The target is a Tyr recombinase domain-containing protein from Candidatus Bathyarchaeota archaeon.

Target sequence: MMAAAENERDKTLVSVLFEAALRPGELLRMSVGCVQFKNEYCLISVVGKTGMKRIPLVASFKPLLDWLDKHPRRNDPKAPLWASLGNNSKGGGELAIAISGSF

Starting minibinder: QRYEFDIDAASWKVFEDENGNTVLLLRFQFKETNEFVDLYIKYDDDDDDDDNSFSVDAELNGQLLKANLRRDIDDDGKPIGYLEIIEQ

Folding the sequences together gives this model.
């Protein structure tokens, strides 16, 4: 059911935003490949202004597992992590972000 | 003054404003008052990226206010959030 999958995505996004203390742009630019699952935690790789940073997440571990299990493009490491599941999106569509261009 | 969120009841969406800026809209319910607050978080790589805190526009009871969103971890390792209203 699409509504249930969006709820898991939404809870996961908020959990990661709060646990990893990411800037909104860093959060929204995450890809599927940014997340590495370990036994009891996951590592996220985030590109900041000064380079890549790796952040261990414990509380977000299960939410990320549950969301990626339902992610329409979970096998594409370059797919946006926060995929849209709505009727106007083609499944796995991006919540694409206009970036300032200073990357 | 600080208000703690019920993070499990949060919802969000992303949209572009009229200038092409990406906005993350979060809706939380305050634990203390059970009121809803809408946080408009602009995608902005300018400043305010160094702490567990950043400025947001908060819509509370139809009124748009400036606030700081603080992010923290409780004693059990659960992510939690606070909203501190700022007078403009």
């Amino acid at each position: 059911m699409m509504a249930a999958a969006e709820n898991e995505r939404d809870k996961t996004l908020v959990s990661v935003l709060f646990e990893a203390a990411l800037r909104p742009g860093e959060l929204l630019r995450m890809s599927v490949g940014c997340v590495q699952f370990k036994n009891e935690y996951c590592l996220i790789s985030v590109v900041g202004k000064t380079g890549m940073k790796r952040i261990p997440l414990v509380a977000s571990f299960k939410p990320l597992l549950d969301w990626l299990d339902k992610h329409p493009r979970r096998n594409d490491p370059k797919a946006p992590l926060w995929a849209s599941l709505g009727n106007n999106s083609k499944g796995g569509g991006e919540l694409a972000i206009a970036i300032s261009g200073s990357f | 003054q600080r208000y703690e969120f019920d993070i499990d009841a949060a919802s969000w969406k992303v949209f572009e404003d009229e200038n092409g800026n990406t906005v993350l809209l979060l809706r939380f319910q305050f634990k203390e008052t059970n009121e809803f607050v809408d946080l408009y978080i602009k995608y902005d790589d300018d400043d305010d990226d160094d702490d567990n805190s950043f400025s947001v526009d908060a819509e509370l009871n139809g009124q748009l206010l400036k606030a700081n969103l603080r992010r923290d971890i409780d004693d059990d390792g659960k992510p939690i959030g606070y909203l501190e209203i700022i007078e403009q």

Every structure and every change in binding described here comes from prediction, not measurement.

What happens when the starting binder, our first template, takes tyrosine in place of Phe28 and phenylalanine in place of Leu69? Both original strand residues lie against the target's Phe18, and Phe28 also meets its Val14.

Result: The design is predicted to bind more weakly, and no reliable pose emerges. An added hydroxyl and a bulkier ring may suit this hydrophobic patch poorly, though either could be responsible.

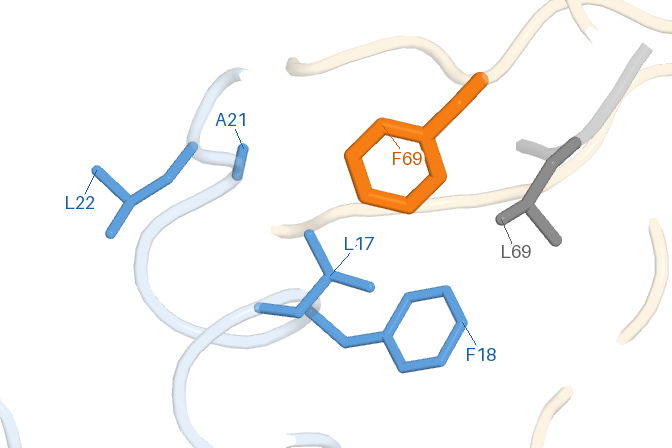
Phenylalanine in place of Leu69 near the target's Leu17 and Phe18, with the old side chain gray, the new one orange and target residues blue. Each close-up shows one of several predicted models, with close polar atoms joined by dashes; only those that persist from model to model count as bonds in the text.

How does the binder fare with histidine in place of both Phe28 and Tyr43? Phe28 covers the target's Val14 and Phe18, while Tyr43, in a loop, touches its Gly25, Arg29 and Ile99 and hydrogen-bonds to Arg29.

Result: Predicted binding is about the same, so the template stays. His28 makes no lasting contact, while His43 keeps Gly25 and the hydrogen bond. The binder shifts, bringing its Val14 onto the target's Leu95 and its Leu26 onto the target's Val14, which may offset the losses.

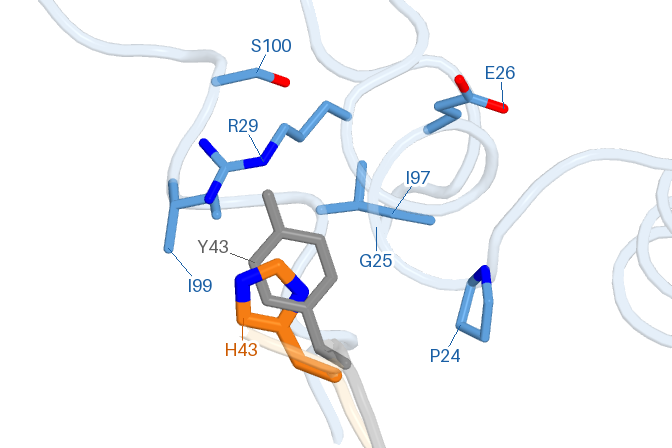
Histidine in place of Tyr43, beside the target's Gly25, Arg29 and Ile99.

What about tyrosine in place of Phe5, serine in place of Asp45 and glutamate in place of Asp46, all in binder loops? Phe5 rests on the target's Phe18. Asp45 makes a backbone hydrogen bond to the target's Lys49, which Asp46 grazes.

Result: There is little change in predicted binding. Tyr5 still meets Phe18, Ser45 only brushes the target's Arg23, and Glu46 lies against Lys49. In the shifted pose, the binder's Tyr43 trades the target's Arg29 for Leu28, and its Arg71 loses a hydrogen bond to the target's Leu17. Gains and losses seem to cancel.

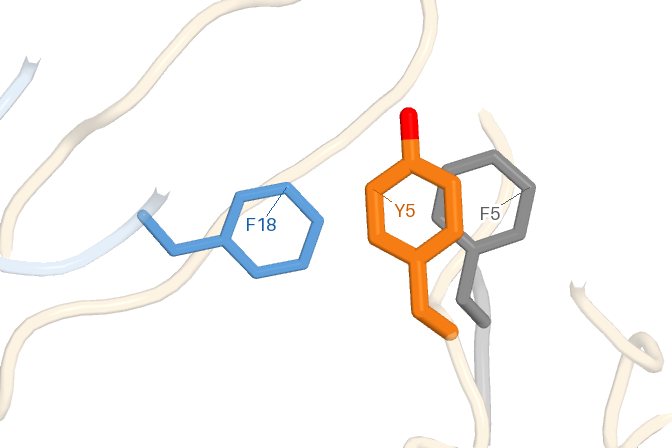
Tyrosine in place of Phe5, next to the target's Phe18.

What follows from glutamate in place of Leu26 and tyrosine in place of Phe28? On the binder's second strand, Leu26 lightly touches the target's Val14 and Leu17, and Phe28 sits on its Val14 and Phe18.

Result: This pair is predicted to bind more weakly, without a dependable pose. Both substitutions bring polar groups toward a hydrophobic helix face, where shedding water would probably be costly.

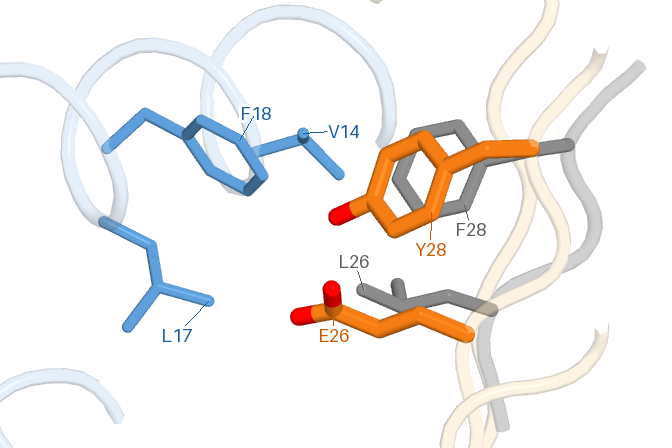
Glutamate in place of Leu26 and tyrosine in place of Phe28, by the target's Val14, Leu17 and Phe18.

What does alanine in place of both Trp12 and Tyr43 do? Trp12, on the binder's first strand, spans the target's Arg9, Asp10, Leu13 and Leu95 and hydrogen-bonds to Asp10. Tyr43 reaches the target's Gly25, Arg29 and Ile99.

Result: The design is predicted to bind much more tightly and becomes the template. Ala12 touches Asp10 and Leu13, with a backbone hydrogen bond to Asp10, and Ala43 meets the target's Pro24. The binder resettles, its Val14 gaining the target's Leu85. Despite their contacts, one or both rings may have prevented a better overall fit.

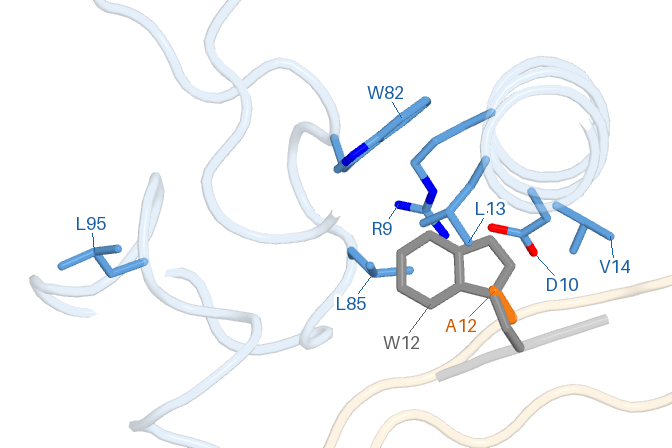
Alanine in place of Trp12, among the target's Arg9, Asp10, Leu13 and Leu95.

How do leucine in place of Ala9 and lysine in place of Arg71 compare with this template? Ala9 has no regular partner. Arg71, on the fifth strand, lies against the target's Phe18 and Ala21 and hydrogen-bonds to the backbone of its Leu17 and Leu22.

Result: The binder is predicted to bind more weakly. Leu9 just reaches the target's Asn7, Lys71 touches and hydrogen-bonds to Ala21 alone, and the binder's Ile7 slips off the target's Val14. Lysine keeps the charge but probably cannot bridge backbone carbonyls as arginine's broad, flat tip does.

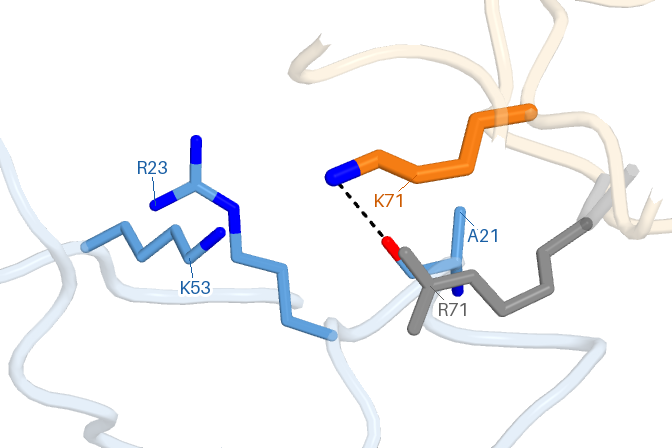
Lysine in place of Arg71 near the target's Ala21 and Arg23, with the old binder overlaid on the new pose.

What comes of tyrosine in place of both Thr22 and Phe28, with threonine in place of Asp49? The binder's Thr22 and Asp49 skim the target's Leu28 and Arg23 respectively, and Phe28 covers its Val14 and Phe18.

Result: It is predicted to bind more weakly than the template. Tyr22 settles on Leu28, but Tyr28 and Thr49 find no stable partners. The binder's Ala12, Val14 and Ala43 also lose the target's Leu13, Leu28 and Pro24 respectively, suggesting that the new pose gives up too much packing.

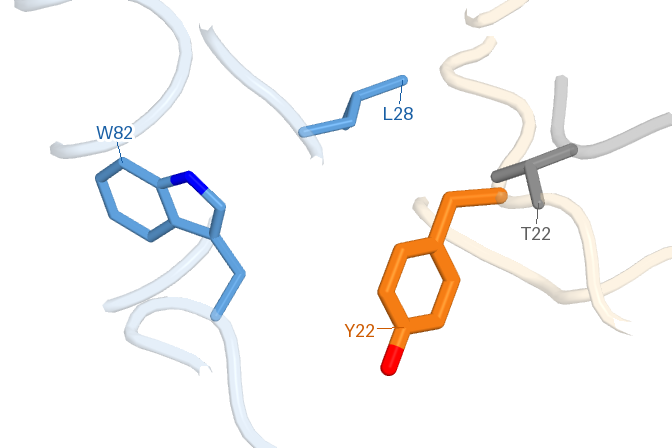
Tyrosine in place of Thr22 near the target's Leu28 and Trp82, with the old binder overlaid on the new pose.

What is the effect of glutamine in place of Asp45 and asparagine in place of Asp57? In the template, neither the loop residue at 45 nor the strand residue at 57 is in regular contact with the target.

Result: Predicted binding is essentially unchanged, and the template is kept. Neither amide engages the target, although the binder's Ala43 loses the target's Pro24. These charges appear to matter little.

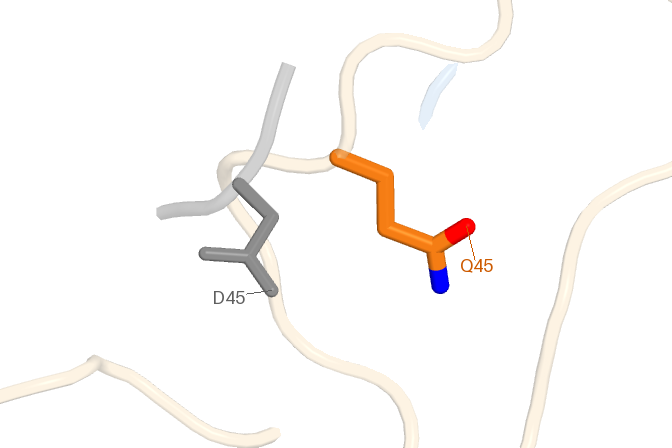
Glutamine in place of Asp45, with no target residue near enough to show.

How does the template respond to tryptophan in place of Ala12 and leucine in place of Ile80? Ala12 sits against the target's Asp10 and Leu13, and Ile80, on the sixth strand, grazes its Phe18.

Result: Now the binder is predicted to bind much more weakly. Leu80 still grazes Phe18. Trp12 touches the target's Arg9, Asp10, Leu13 and Trp82 and hydrogen-bonds to Asp10, yet the binder shifts and its Val14 leaves the target's Leu85. This reverses the earlier gain and points to bulk at position 12 as the likelier cause.

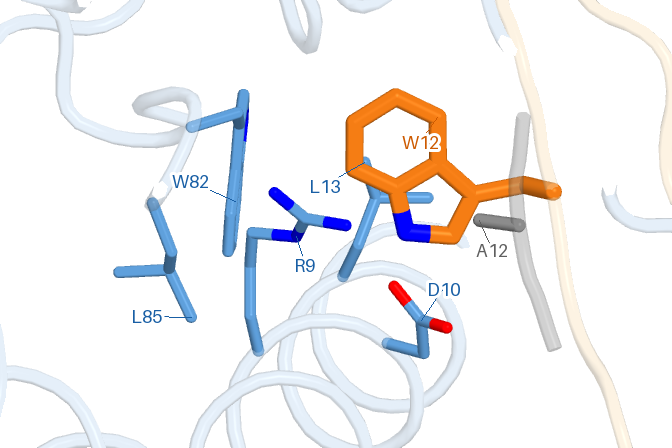
Tryptophan in place of Ala12, beside the target's Arg9, Asp10, Leu13 and Trp82.

What about threonine in place of Glu16 and leucine in place of Ile73? Both are binder strand residues: Glu16 has no consistent partner, and Ile73 leans on the target's Glu19.

Result: The design is predicted to bind about as tightly as the template, which stays. Neither new side chain holds a contact, and the binder's Val14 exchanges the target's Leu85 for Ile99. The contact between position 73 and Glu19 seems dispensable.

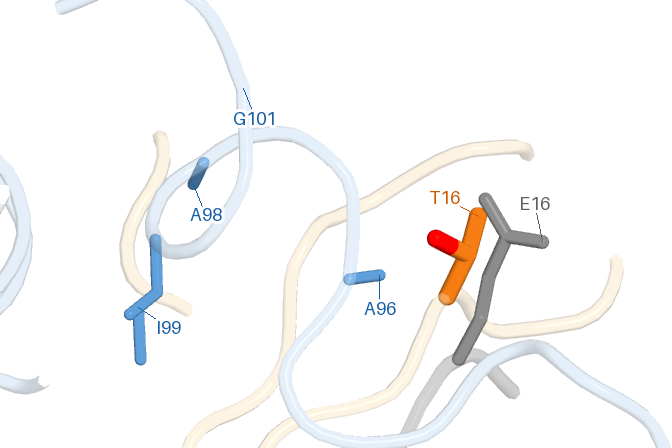
Threonine in place of Glu16, near the target's Ala96, Ala98 and Ile99.

What happens when one binder loop takes leucine in place of Ile7, serine in place of Asp8 and proline in place of Ala10? Ile7 touches the target's Val14 and Phe18, Asp8 brushes its Lys11, and Ala10 meets its Val14.

Result: Together they are predicted to bind more tightly, and all are carried into a new template. With the pose adjusted, Leu7 keeps only Phe18, Ser8 still brushes Lys11, and Pro10 rests on both Lys11 and Val14. Proline may stiffen the loop while adding nonpolar surface against the helix, but the credit cannot be divided.

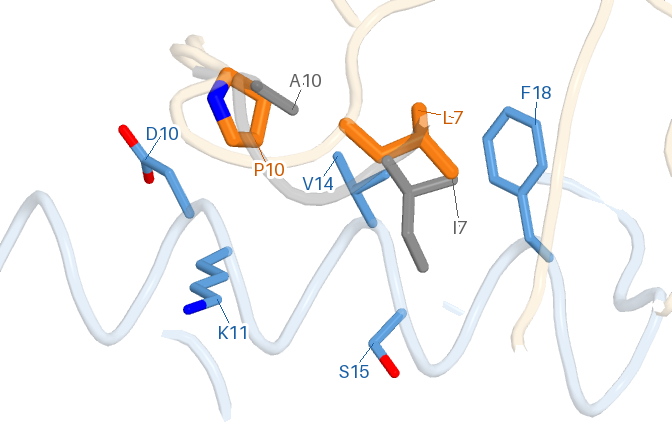
Leucine in place of Ile7 and proline in place of Ala10, along the target's Lys11, Val14 and Phe18.

What follows from glutamate in place of Ala12, arginine in place of Leu25 and phenylalanine in place of Ile73? These binder strand residues touch, in turn, the target's Asp10 and Leu13, its Phe103, and its Glu19.

Result: This combination is predicted to bind far more weakly. Phe73 keeps Glu19, but Arg25 loses Phe103, and Glu12 retains only its packing against Asp10. The binder's Val14 also comes off the target's Leu28. Repulsion between Glu12 and Asp10 and the lost hydrophobic contacts are plausible causes.

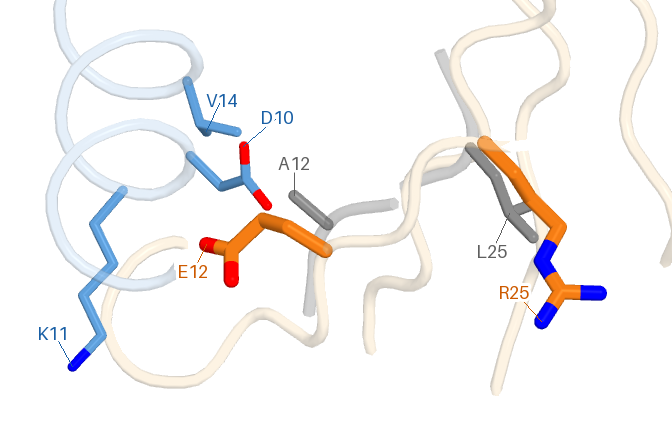
Glutamate in place of Ala12 and arginine in place of Leu25, with the target's Asp10, Lys11 and Val14 and the old binder overlaid on the new pose.

How does the binder fare with asparagine in place of Asp57 and alanine in place of Leu69? Asp57 has no lasting target contact, while Leu69 presses on the target's Phe18.

Result: The design is predicted to bind more tightly and takes over as the template. Neither new residue stays in touch with the target, but the binder moves so that its Leu7 gains the target's Val14 and its Phe54 gains the target's Leu17. Since Asn57 appeared earlier in a design with little change, the likelier explanation is that alanine makes room around Phe18.

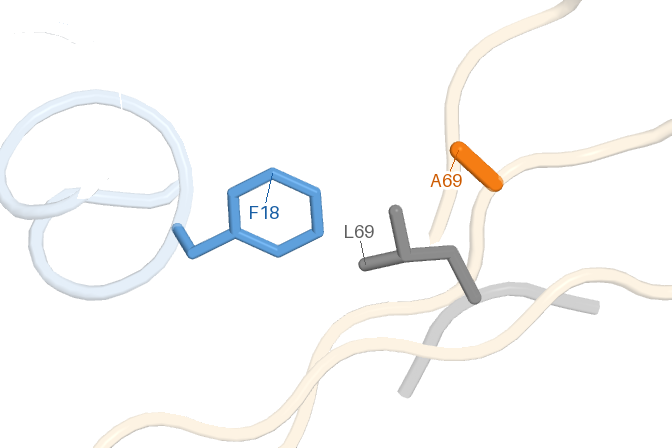
Alanine in place of Leu69, near the target's Phe18.

What do glycine in place of Val14 and glutamate in place of Phe54 do? The binder's Val14 nestles against the target's Leu28, Leu85 and Gly86, and Phe54, in a loop-flanked strand, covers its Leu17, Phe18 and Pro24.

Result: With both, the binder is predicted to bind much more weakly and has no trustworthy pose. Glycine removes a hydrophobic side chain and may loosen the strand, while glutamate offers a charge to a nonpolar surface. Either could be enough.

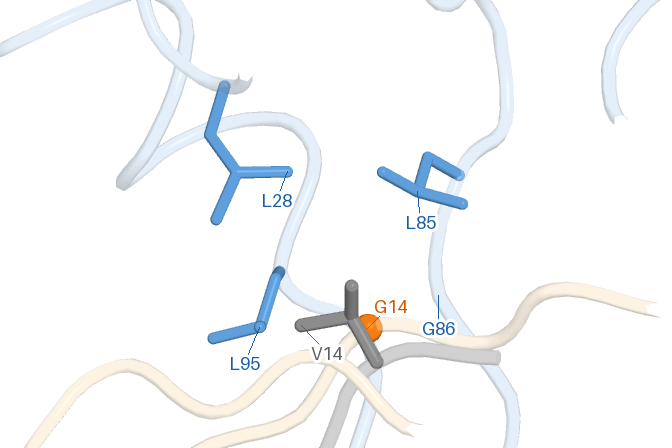
Glycine in place of Val14, by the target's Leu28, Leu85 and Gly86.

What is the effect of leucine in place of Arg70 and tryptophan in place of Gly81? From the binder's fifth and sixth strands, each only skims the target's Phe18.

Result: The design is predicted to bind far more weakly. Leu70 holds no contact, while Trp81 lands on the target's Leu17 and Phe18. Meanwhile the binder's Phe5, Leu7 and Tyr40 lose the target's Phe18, Val14 and Ile99 respectively. The large ring may crowd an already occupied patch.

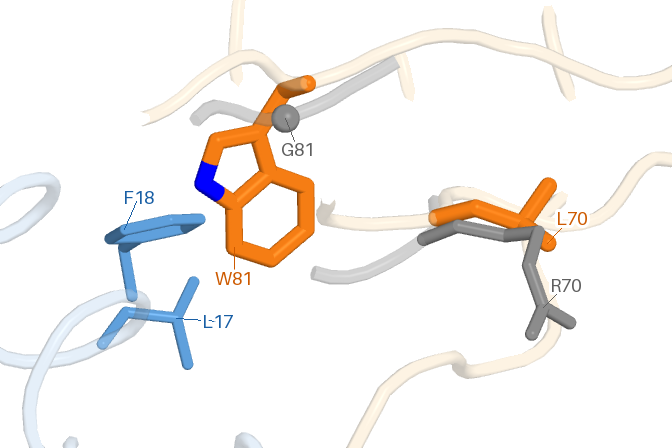
Leucine in place of Arg70 and tryptophan in place of Gly81, by the target's Leu17 and Phe18.

What comes of tryptophan in place of Ala12 and tyrosine in place of Arg71? Ala12 fits against the target's Asp10 and Leu13. Arg71 touches its Phe18 and Ala21 and hydrogen-bonds to the backbone of Leu17 and Leu22.

Result: No convincing pose is found, and the binder is predicted to bind much more weakly. Bulk at position 12 is again suspect, and tyrosine is unlikely to reproduce arginine's hydrogen bonds.

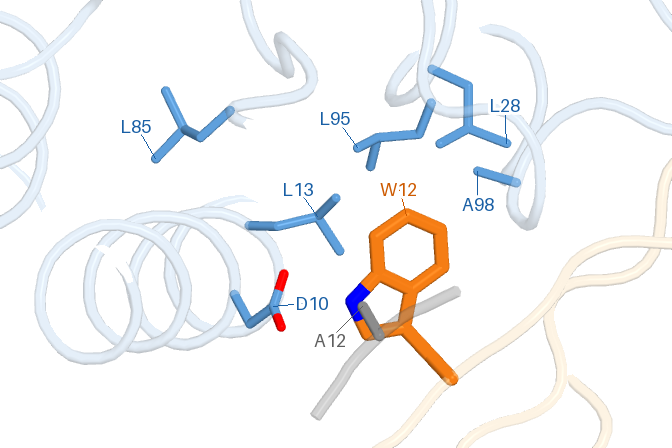
Tryptophan in place of Ala12, among the target's Asp10, Leu13, Leu85 and Leu95.

What about tryptophan in place of Arg27, tyrosine in place of Phe28 and methionine in place of Glu59? Of these binder strand residues, only Phe28 regularly touches the target, at Val14 and Phe18.

Result: The three together are predicted to bind much more weakly. Trp27 grazes the target's Leu95 and Met59 has no partner. Tyr28 keeps Val14 but loses Phe18, and the binder's Leu7 leaves the target's Val14. Every design with Tyr28 has fared worse, though never with that substitution alone. Histidine was tolerated there, so polarity may not be the whole explanation.

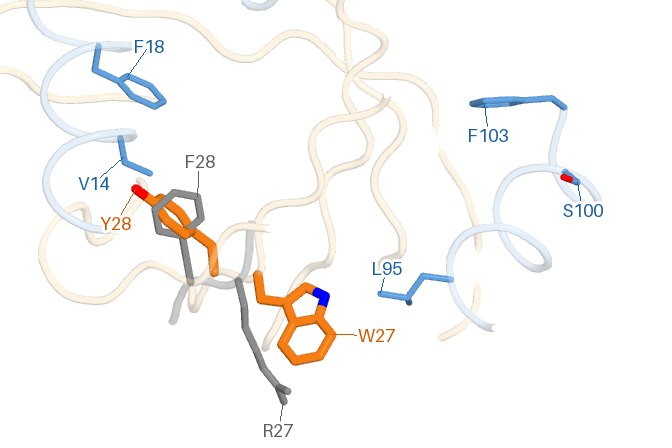
Tryptophan in place of Arg27 and tyrosine in place of Phe28, near the target's Val14, Phe18 and Leu95.

How does the template respond to isoleucine in place of Leu7 and tyrosine in place of Ala43? Leu7 lies on the target's Val14 and Phe18, and Ala43 lightly touches its Pro24, Gly25 and Leu28.

Result: Restoring these starting residues gives a design predicted to bind far more weakly. Ile7 keeps both partners, Tyr43 meets the target's Gly25, Leu28 and Arg29 and hydrogen-bonds to Arg29, and the binder's Asp49 forms a salt bridge with the target's Lys49. Yet the pose moves and the binder's Tyr40 loses the target's Ile99. The new contacts do not explain the drop, though the ring at 43 may impose a poorer fit.

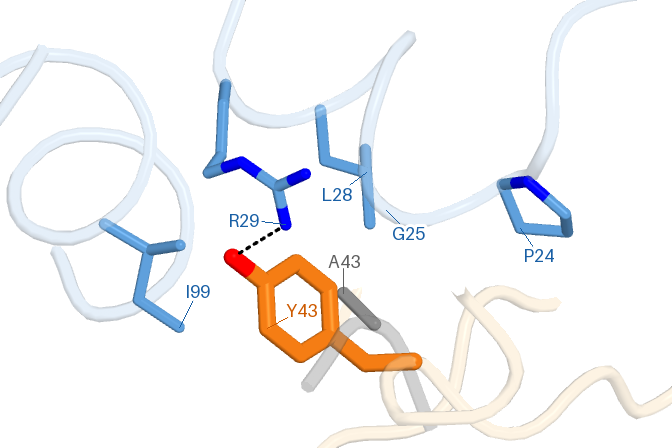
Tyrosine in place of Ala43, beside the target's Gly25, Leu28 and Arg29.

The best design overall is the template carrying Leu7, Ser8, Pro10, Ala12, Ala43, Asn57 and Ala69. It has a confidently modelled interface and is predicted to bind much more tightly than the starting binder.

Final sequence: QRYEFDLSAPSAKVFEDENGNTVLLLRFQFKETNEFVDLYIKADDDDDDDDNSFSVNAELNGQLLKANARRDIDDDGKPIGYLEIIEQ

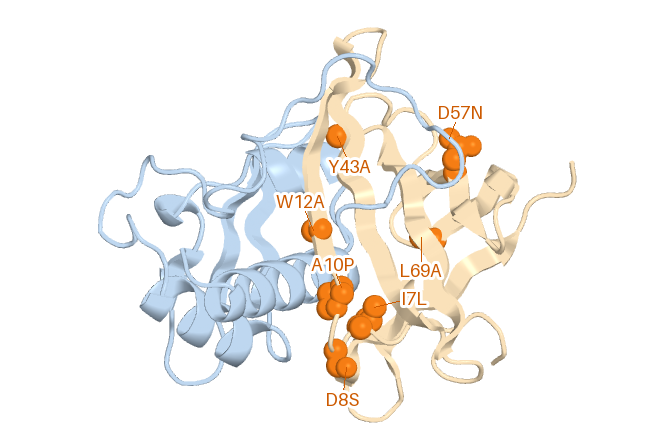
The final complex, with the target pale blue, the binder pale orange and side chains that differ from the start as orange spheres.

The predictions favor a binder that covers the target's Val14, Leu17 and Phe18 with nonpolar side chains, here Phe5, Leu7, Pro10, Phe28, Phe54 and Pro79. The binder's Val14, Phe15, Leu24 and Tyr40 extend that cover over the target's Leu28, Leu85, Leu95 and Ile99. Arginine is preferred at binder position 71, where it reaches the backbone of the target's Leu17 and Leu22. At the edge, the binder's Asp47 pairs with the target's Lys49.

They also favor small side chains at binder positions 12, 43, 69 and 81, probably because these let the larger hydrophobic faces meet. Although the substitutions always came in groups, the pattern argues against large rings at those positions, tyrosine at 28, glycine at 14, an acid facing the target's Asp10, and charges against its hydrophobic surface. Extra contacts from one side chain appear to be worth little when they disturb the fit of the rest.